Reading a Nanobody Interface, One Replacement at a Time

The surface covered here is mostly helical and has two characters. Part of it is greasy: Ile37, Leu41, Leu48, Val49, Ala66, Ala67, Val70 and Val71 offer nonpolar side chains. Around them sit charges, mostly acidic (Glu42, Glu53, Asp74, Asp75), with Arg45 as a basic exception. Loops at Pro62 and from Thr78 to Ala82 complete the site.

The target is a putative repeat protein of the TIGR04042 family, from Prauserella. Both the structures and the binding outcomes below are computed from models of the complex, not measured.

Target sequence: MPEVYFHVRWPDGVSRRFYSPSTVIEEHLRTGGRYRIGDFLERTRAALVVASERVAAVHGFPCGRAAATVVALDDLATDLPADAAVLVERFDR

The binder is a nanobody, numbered sequentially along its chain. In the starting model, Tyr52, Phe53, Met54, Ile56 and Arg58 in CDR2 cover much of the helical surface, Thr31 in CDR1 meets Val49, and Asp98, Arg99 and Tyr100 in CDR3 reach Arg45, the Thr78 loop and the pocket around Ile37 and Leu41.

Starting binder: QVQLVESGGGLVQAGGSLRLSCAASGSISITSTRGWYRQAPGKQRELVAAIYFMDIIRYADSVKGRFTLSRDNAKNTVYLQMNSLKPEDTAVYYCNVDRYSGYWGQGTQVTVSS

Computed backbone of the complex, before any changes:
Amino acid sequence: MPEVYFHVRWPDGVSRRFYSPSTVIEEHLRTGGRYRIGDFLERTRAALVVASERVAAVHGFPCGRAAATVVALDDLATDLPADAAVLVERFDR
Amino acid sequence: QVQLVESGGGLVQAGGSLRLSCAASGSISITSTRGWYRQAPGKQRELVAAIYFMDIIRYADSVKGRFTLSRDNAKNTVYLQMNSLKPEDTAVYYCNVDRYSGYWGQGTQVTVSS
């Protein structure tokens, strides 16, 4: 599965680029999709867990970068109110 | 449905230790994030420690080296071992699963006297 990066515009207007070890993230997020922060975090965690499990099935150990992405997203969401939303701008390789 | 029950709070002198427990009733995915937050009077609730999938643990800078987060999957429980406690650690401590979309405990008071 090829690696993919997803670009997300945060409520402060800043766009950020995040890593996924597989294209599974594209099954959970849509280009142009706008998600409340809780829904977004749940979708991304679900996808990144699956992506890490796929890496483990092939290589014998999970993808630590997938877990690092979950941590980074959680850190960035720390000060956001529950009704905040993010915009998924695009995916690239 | 998941319910979280916190325990282990109390009054302790500065330099002392406490161990907080958060027992969960119901099924929690092994991939869920489990964490502890705290809120002091007049302040916003802040992250203390969280354990993510693959057992990656994050600590707030103010507690790093003094607090240790661990879990016991057999008891469906997470623990926060708090050593070298300081008066500024005084707060209500809440355990949590999956932050925004998840579950919160009722809170347990930790008071550190100088």

Each mutant is compared with the incumbent, the best design so far. A replacement is kept only if it is predicted to bind better.

The first mutant is D98N. Binder Asp98, in CDR3, forms a salt bridge with target Arg45, and Asn keeps a similar size but drops the charge. Does binding get worse or better?

Prediction: better, most likely. D98N becomes part of the incumbent. Asn98 makes only slight contact with Glu42 and Arg45, while the backbone of Thr31 gains a hydrogen bond to Arg45 and Phe53 reaches Ser52. One possible reason is that a neutral side chain avoids repulsion from nearby Glu42.

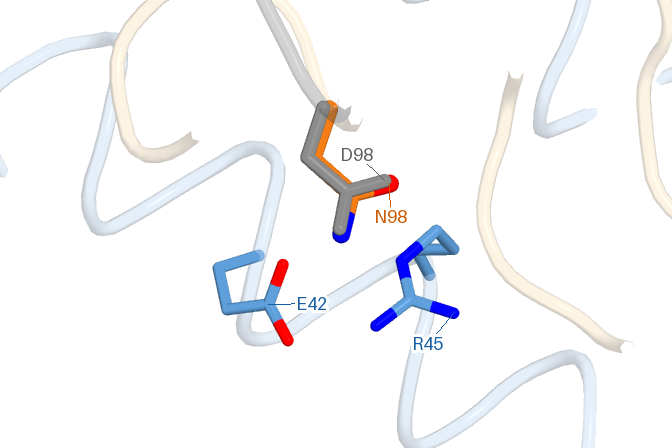
Close-up of D98N, with the old side chain in gray, the new one in orange and the target's Glu42 and Arg45 in blue. In every panel, a dashed line is a polar contact in that particular model; a bond that most other predictions lack is treated as absent in the text.

Now Y100S. Binder Tyr100, in CDR3, nestles against target residues Ile37, Gly38, Leu41 and Ala82, and its side chain hydrogen-bonds to the backbone of Ala77 and Leu80. Does binding survive the change to Ser intact?

Prediction: no, it weakens greatly. The incumbent stays. The model finds no reliable placement for the mutant, so there are no new contacts to interpret. Ser keeps a hydroxyl but loses the aromatic ring, which probably leaves the nonpolar pocket poorly filled.

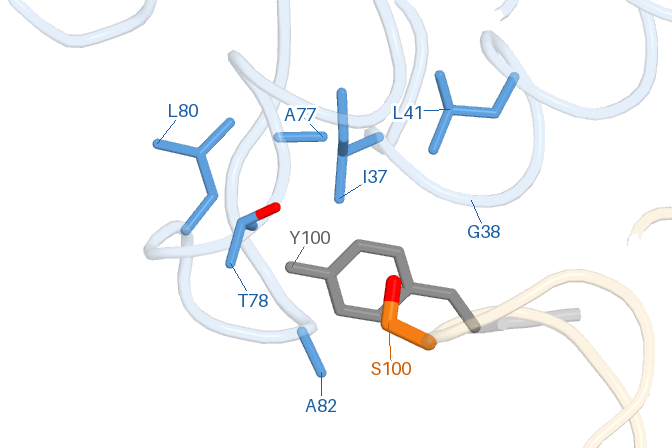
Close-up of Y100S with target residues Ile37, Gly38, Leu41, Ala77, Thr78, Leu80 and Ala82.

In CDR1, binder Thr31 rests on target Val49, and its backbone hydrogen-bonds to Arg45. I'm tempted to drop T31E from the panel. Would that mean missing a better binder?

Prediction: no, drop it; binding declines. The incumbent is unchanged. Glu31 keeps both of the old contacts, but its negative charge now lies close to target Glu53. Repulsion between the two is the likely cost.

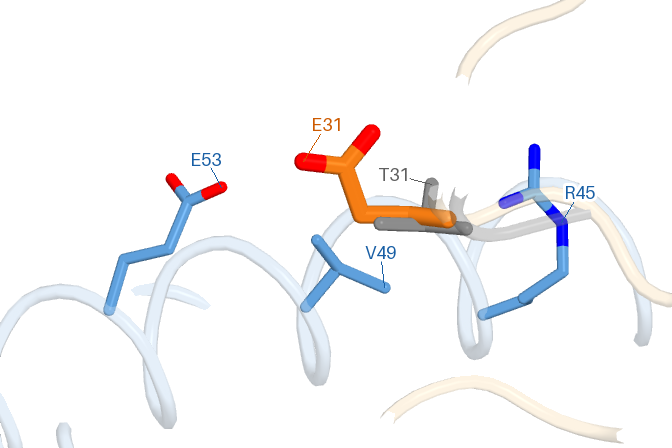
Close-up of T31E with target residues Arg45, Val49 and Glu53.

The next mutant returns to position 98, where the incumbent's Asn lightly touches target Glu42 and Arg45. N98Q keeps the amide and makes the side chain one carbon longer. What is the consequence for binding?

Prediction: decline, and a large one. Asn98 stays. Gln98 holds no steady contact with the target, and the whole pose shifts. Thr33 gains a hydrogen bond to Asp74, but Thr31 loses Val49, and Tyr52 loses both Val70 and its hydrogen bond to Asp74. The extra length may be what fits badly here.

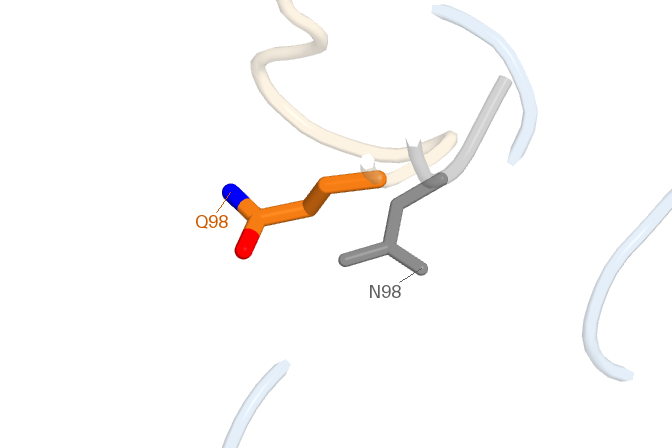
Close-up of N98Q, with the old binder laid onto the new pose.

R58F changes the charged end of CDR2. Binder Arg58 lies against target Val71 and forms a salt bridge with Asp75. Can you tell me whether Phe makes binding worse or better?

Prediction: worse, most likely, and by a wide margin. Arg58 is retained. Phe58 makes no steady contact with the target. Phe53 gains Leu48, but Met54 loses Cys63, Gly64 and Ala67. Phe has no charge to offer Asp75, which plausibly explains part of the loss.

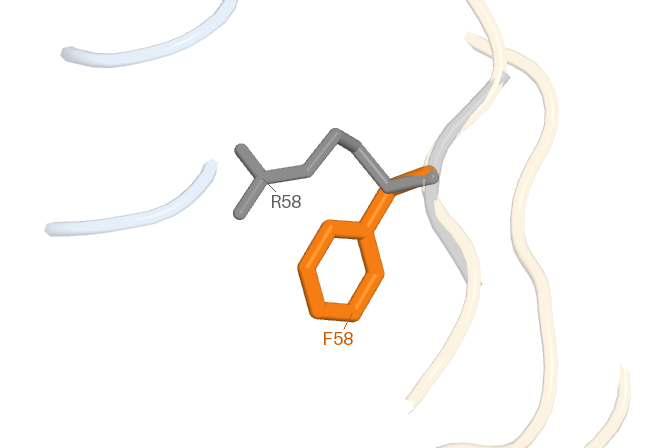
Close-up of R58F, with the old binder laid onto the new pose.

Binder Arg99, in CDR3, packs against target Thr78 and hydrogen-bonds to both its side chain and its backbone. Does binding survive R99H intact?

Prediction: no, it weakens greatly. The incumbent keeps Arg99. The mutant has no dependable modeled position, so its contacts can't be read. His is shorter than Arg and mostly uncharged at neutral pH, so it is probably a poor stand-in beside this acidic edge of the target.

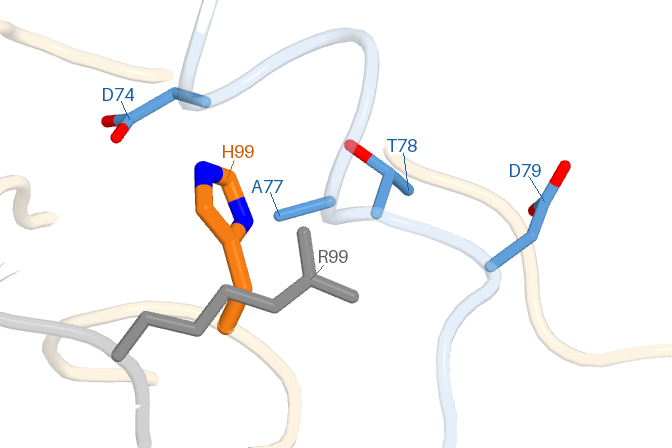
Close-up of R99H with target residues Asp74, Ala77, Thr78 and Asp79.

Binder Tyr52, in CDR2, covers target Val70, Val71 and Asp74, and also hydrogen-bonds to Asp74. Y52V offers a smaller, purely nonpolar side chain. If I drop it from the panel, do I miss a better binder?

Prediction: no, drop it; binding declines. Tyr52 stays in the incumbent. Val52 keeps none of those contacts, though its backbone hydrogen-bonds to Arg45. Thr31 gains Ala46, Thr33 gains Arg45 and Phe53 gains Leu48, while Phe53 loses Ser52 and Met54 loses Pro62 and Cys63. Val has neither the ring nor the hydroxyl of Tyr, a likely reason for the loss.

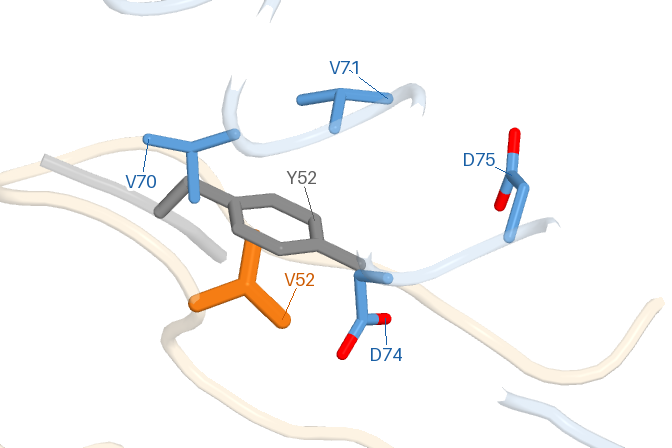
Close-up of Y52V with target residues Val70, Val71, Asp74 and Asp75.

Y52L tests a larger nonpolar side chain in the same place, against the same Tyr52 contacts with Val70, Val71 and Asp74. Describe its effect on binding.

Prediction: decline, again a large one. The replacement is not kept. Leu52 still touches Asp74 but loses the two valines and the hydrogen bond. Thr31, Thr33 and Phe53 make the same gains as in Y52V, and Met54 loses Pro62, Cys63 and Gly64. Extra nonpolar bulk apparently can't replace a polar aromatic side chain.

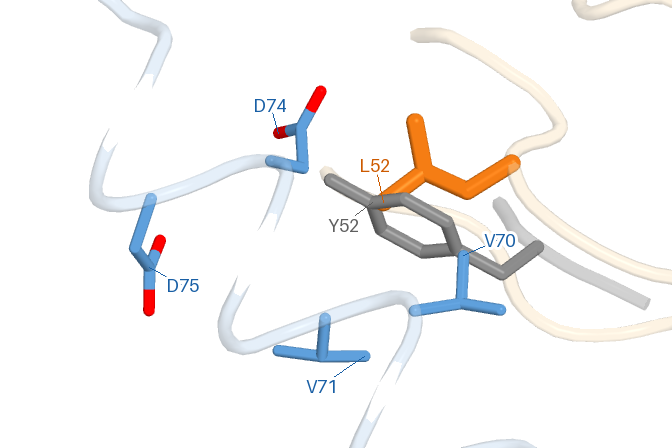
Close-up of Y52L with target residues Val70, Val71, Asp74 and Asp75.

Y100A brings back the pocket lined by target Ile37, Gly38, Leu41 and Ala82, where Tyr100 also hydrogen-bonds to the backbone of Ala77 and Leu80. Ala removes both ring and hydroxyl. Is binding worse or better?

Prediction: worse, most likely, and far worse. The incumbent holds. As with Y100S, the model gives no trustworthy placement. The small Ala side chain probably leaves most of the pocket empty.

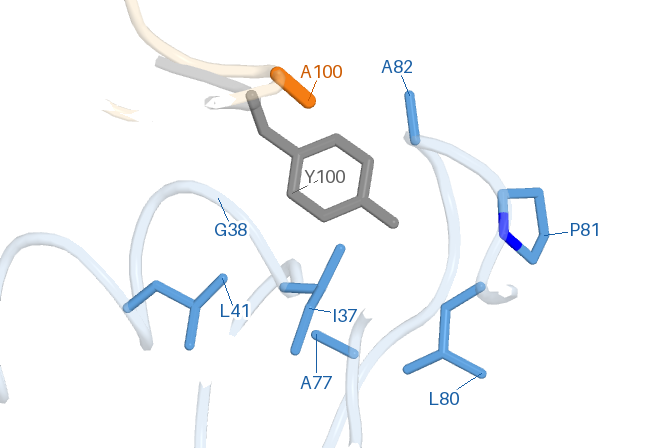
Close-up of Y100A, laid onto the earlier design's pose, with target residues Ile37, Gly38, Leu41, Ala77, Leu80, Pro81 and Ala82.

Binder Phe53, in CDR2, sits among target Val49, Ser52, Ala66, Ala67 and Val70. F53H keeps an aromatic ring but makes it smaller and more polar. Does binding survive intact?

Prediction: no, it weakens greatly. Phe53 remains. Of the five old contacts, His53 keeps only Val49. A polar ring is likely a poor match for such a nonpolar patch.

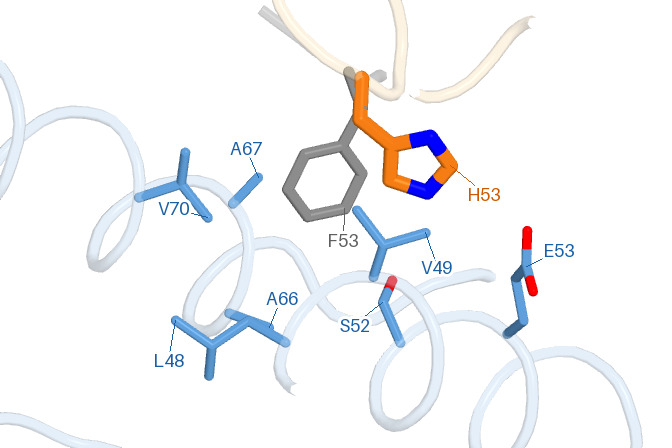
Close-up of F53H with target residues Leu48, Val49, Ser52, Glu53, Ala66, Ala67 and Val70.

Y100F removes only the hydroxyl from Tyr100, leaving the ring to face Ile37, Gly38, Leu41 and Ala82. The hydrogen bonds to the backbone of Ala77 and Leu80 depend on that hydroxyl. Would dropping this mutant mean missing a better binder?

Prediction: no, it binds about the same. With no gain, the incumbent keeps Tyr100. Phe100 packs against Leu41 and Ala77, and the Thr31 backbone loses its hydrogen bond to Arg45. Alongside the Ser and Ala results, this suggests that the ring matters more than the hydroxyl.

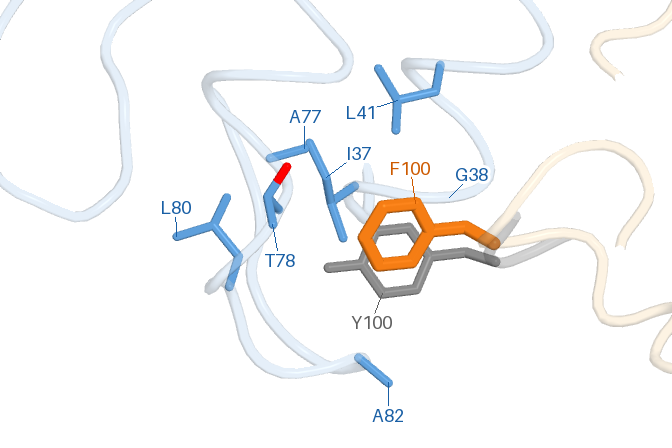
Close-up of Y100F with target residues Ile37, Gly38, Leu41, Ala77, Thr78, Leu80 and Ala82.

Binder Thr33, in CDR1, makes only a light contact with target Arg45. T33A trims it to a methyl group. What happens to binding?

Prediction: decline, and a large one. Thr33 stays. Ala33 has no steady contact with the target, and the Thr31 backbone loses its hydrogen bond to Arg45. These small changes don't account for so large a predicted loss.

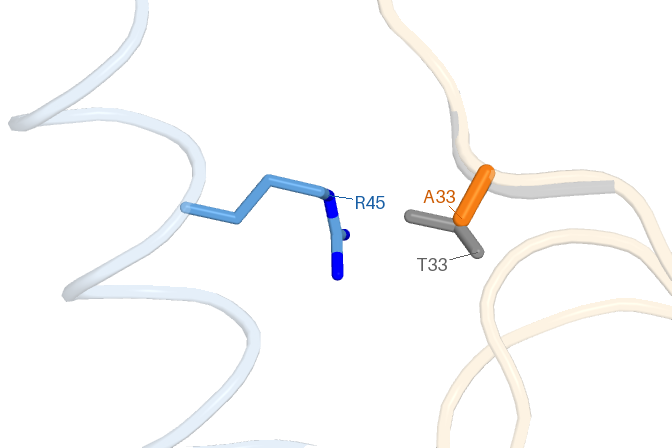
Close-up of T33A with target residue Arg45.

Binder Met54, in CDR2, spreads over target Pro62, Cys63, Gly64 and Ala67. M54G removes the side chain altogether. Does binding get worse or better?

Prediction: better, most likely, and by a wide margin. M54G joins D98N in the incumbent. Gly54 only grazes Pro62, and the Thr31 backbone loses its hydrogen bond to Arg45. Elsewhere, Phe53 gains Leu48, and Arg99 gains contact with Asp74 and a salt bridge with Asp75. Perhaps removing the bulky Met lets its neighbors settle more favorably.

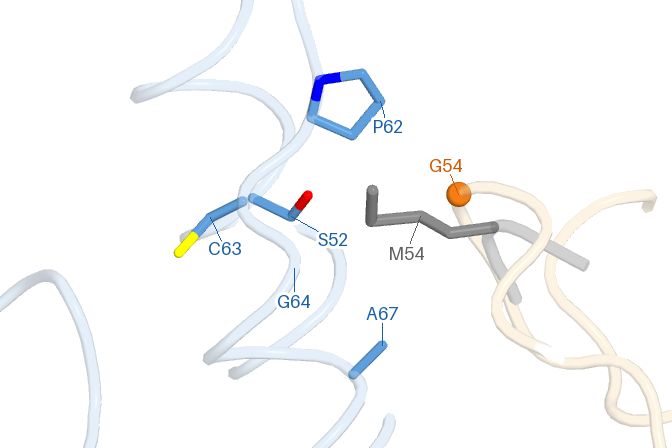
Close-up of M54G with target residues Ser52, Pro62, Cys63, Gly64 and Ala67.

With Gly54 in place, Y52L can be asked again. Tyr52 still covers target Val70, Val71 and Asp74 and hydrogen-bonds to Asp74. Does binding survive the change to Leu in this new setting?

Prediction: no, it weakens greatly. The incumbent keeps Tyr52. This time the model can't place the mutant reliably at all. The loss of the ring and its hydroxyl remains the simplest explanation.

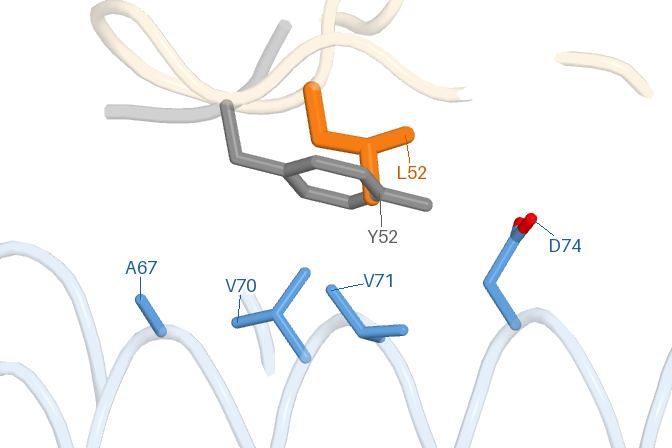
Close-up of Y52L in the Gly54 background, with target residues Ala67, Val70, Val71 and Asp74.

In this incumbent, binder Arg99 packs against target Asp74, forms a salt bridge with Asp75 and hydrogen-bonds to Thr78. I'm tempted to leave R99T out. Would I lose a better binder?

Prediction: no, leave it out; binding declines sharply. Arg99 stays. Thr99 packs against Asp74 and hydrogen-bonds to it, but no longer reaches Asp75 or Thr78. Thr is short and uncharged, so it can't replace the salt bridge, a likely cause of the drop.

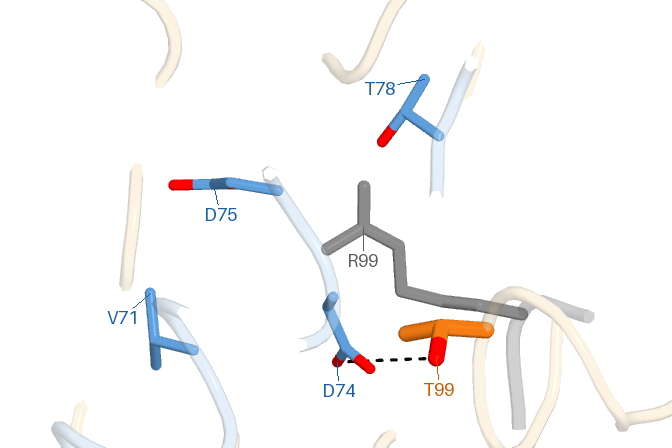
Close-up of R99T with target residues Val71, Asp74, Asp75 and Thr78.

Binder Ile56, in CDR2, packs against target Ala67. I56V takes away a single carbon and keeps the side chain nonpolar and branched. Describe the binding consequence.

Prediction: improvement. I56V is carried forward with D98N and M54G. Val56 still packs against Ala67, while Arg99 loses its hydrogen bond to Thr78. The listed contacts don't explain the gain; a slightly smaller side chain may simply fit better.

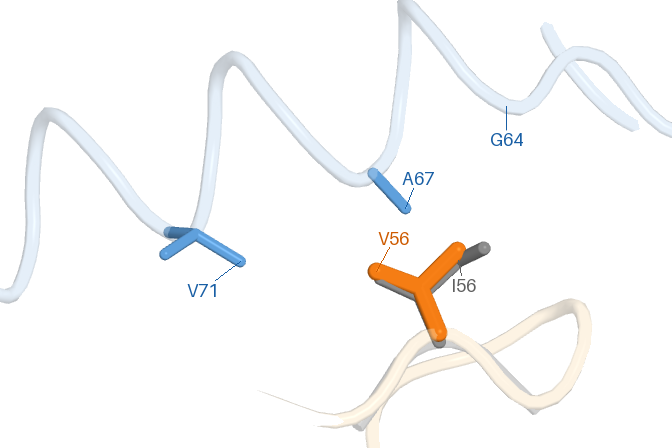
Close-up of I56V with target residues Gly64, Ala67 and Val71.

R58N puts a shorter, neutral side chain where binder Arg58 lies against target Val71 and pairs with Asp75. Is binding worse or better?

Prediction: worse, most likely. Arg58 is kept. Asn58 still touches Val71 and trades the salt bridge for a hydrogen bond to Asp75. Arg99 also loses its salt bridge with Asp75, gaining hydrogen bonds to Thr78 and the Asp74 backbone. Tyr100 loses its contact and hydrogen bond at Leu80 but gains a hydrogen bond to the Ala77 backbone. Losing positive charge beside an acidic residue is the likely problem.

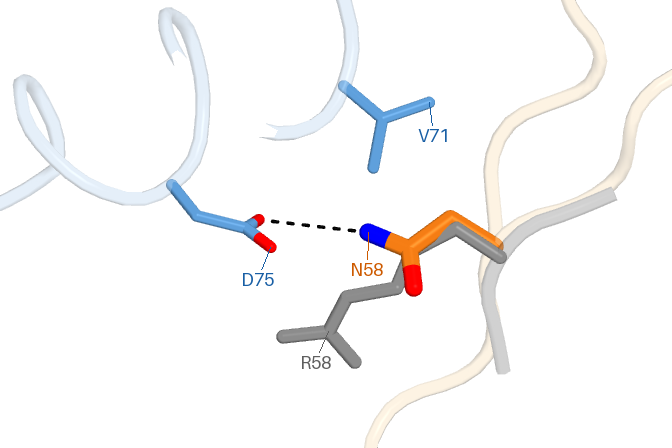
Close-up of R58N with target residues Val71 and Asp75.

Y52L comes up once more, now with Val56 also present. Tyr52 has the same partners as before: target Val70, Val71 and Asp74, including the hydrogen bond to Asp74. Does binding survive intact?

Prediction: no, it weakens greatly. Tyr52 stays. Again there is no dependable placement, so the contacts can't show why. The result does agree with Y52L in both earlier backgrounds.

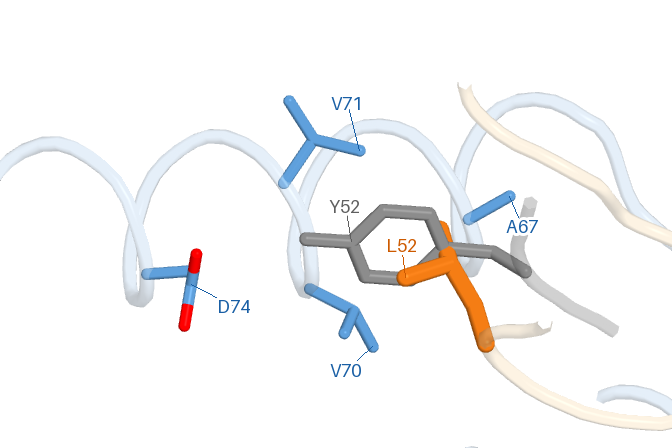
Close-up of Y52L in the Gly54 and Val56 background, with target residues Ala67, Val70, Val71 and Asp74.

The overall best design therefore carries D98N, M54G and I56V, and is predicted to bind far better than the starting nanobody.

Final binder: QVQLVESGGGLVQAGGSLRLSCAASGSISITSTRGWYRQAPGKQRELVAAIYFGDVIRYADSVKGRFTLSRDNAKNTVYLQMNSLKPEDTAVYYCNVNRYSGYWGQGTQVTVSS

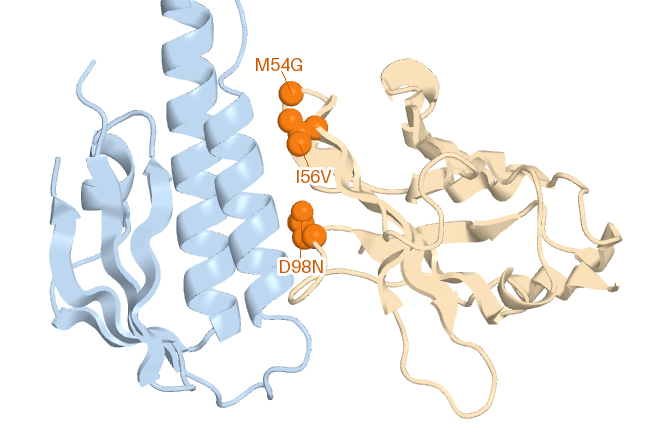
The whole final complex, with the target in pale blue, the binder in pale orange and the side chains that differ from the start as orange spheres.

What do the predictions favor in a binder for this target? First, aromatic side chains at three positions. Position 100 needs a ring for the pocket around Ile37 and Leu41; Tyr and Phe come out about equal, while Ser and Ala fail. Position 53 favors Phe on its nonpolar patch, and the more polar His does badly. Position 52 favors Tyr, which combines a ring over Val70 and Val71 with a hydrogen bond to Asp74; Val and Leu both lose out.

Second, positive charge facing Asp74 and Asp75. Arg is the best choice tried at both 58 and 99. Neutral Asn and Phe weaken the predicted binding at 58, as do Thr and His at 99.

Third, modest size at the positions between. Gly is favored over Met at 54, Val over Ile at 56, and Asn over both Asp and the longer Gln at 98. The gains at 54 and 56 were seen only with the earlier replacements already present, so they may depend on them.

In CDR1, keep Thr33, though the reason is unclear, and avoid a negative charge at 31, close to Glu53. More broadly, a lost contact is not always a loss: M54G gives up most of its own contacts and is still predicted to bind far better.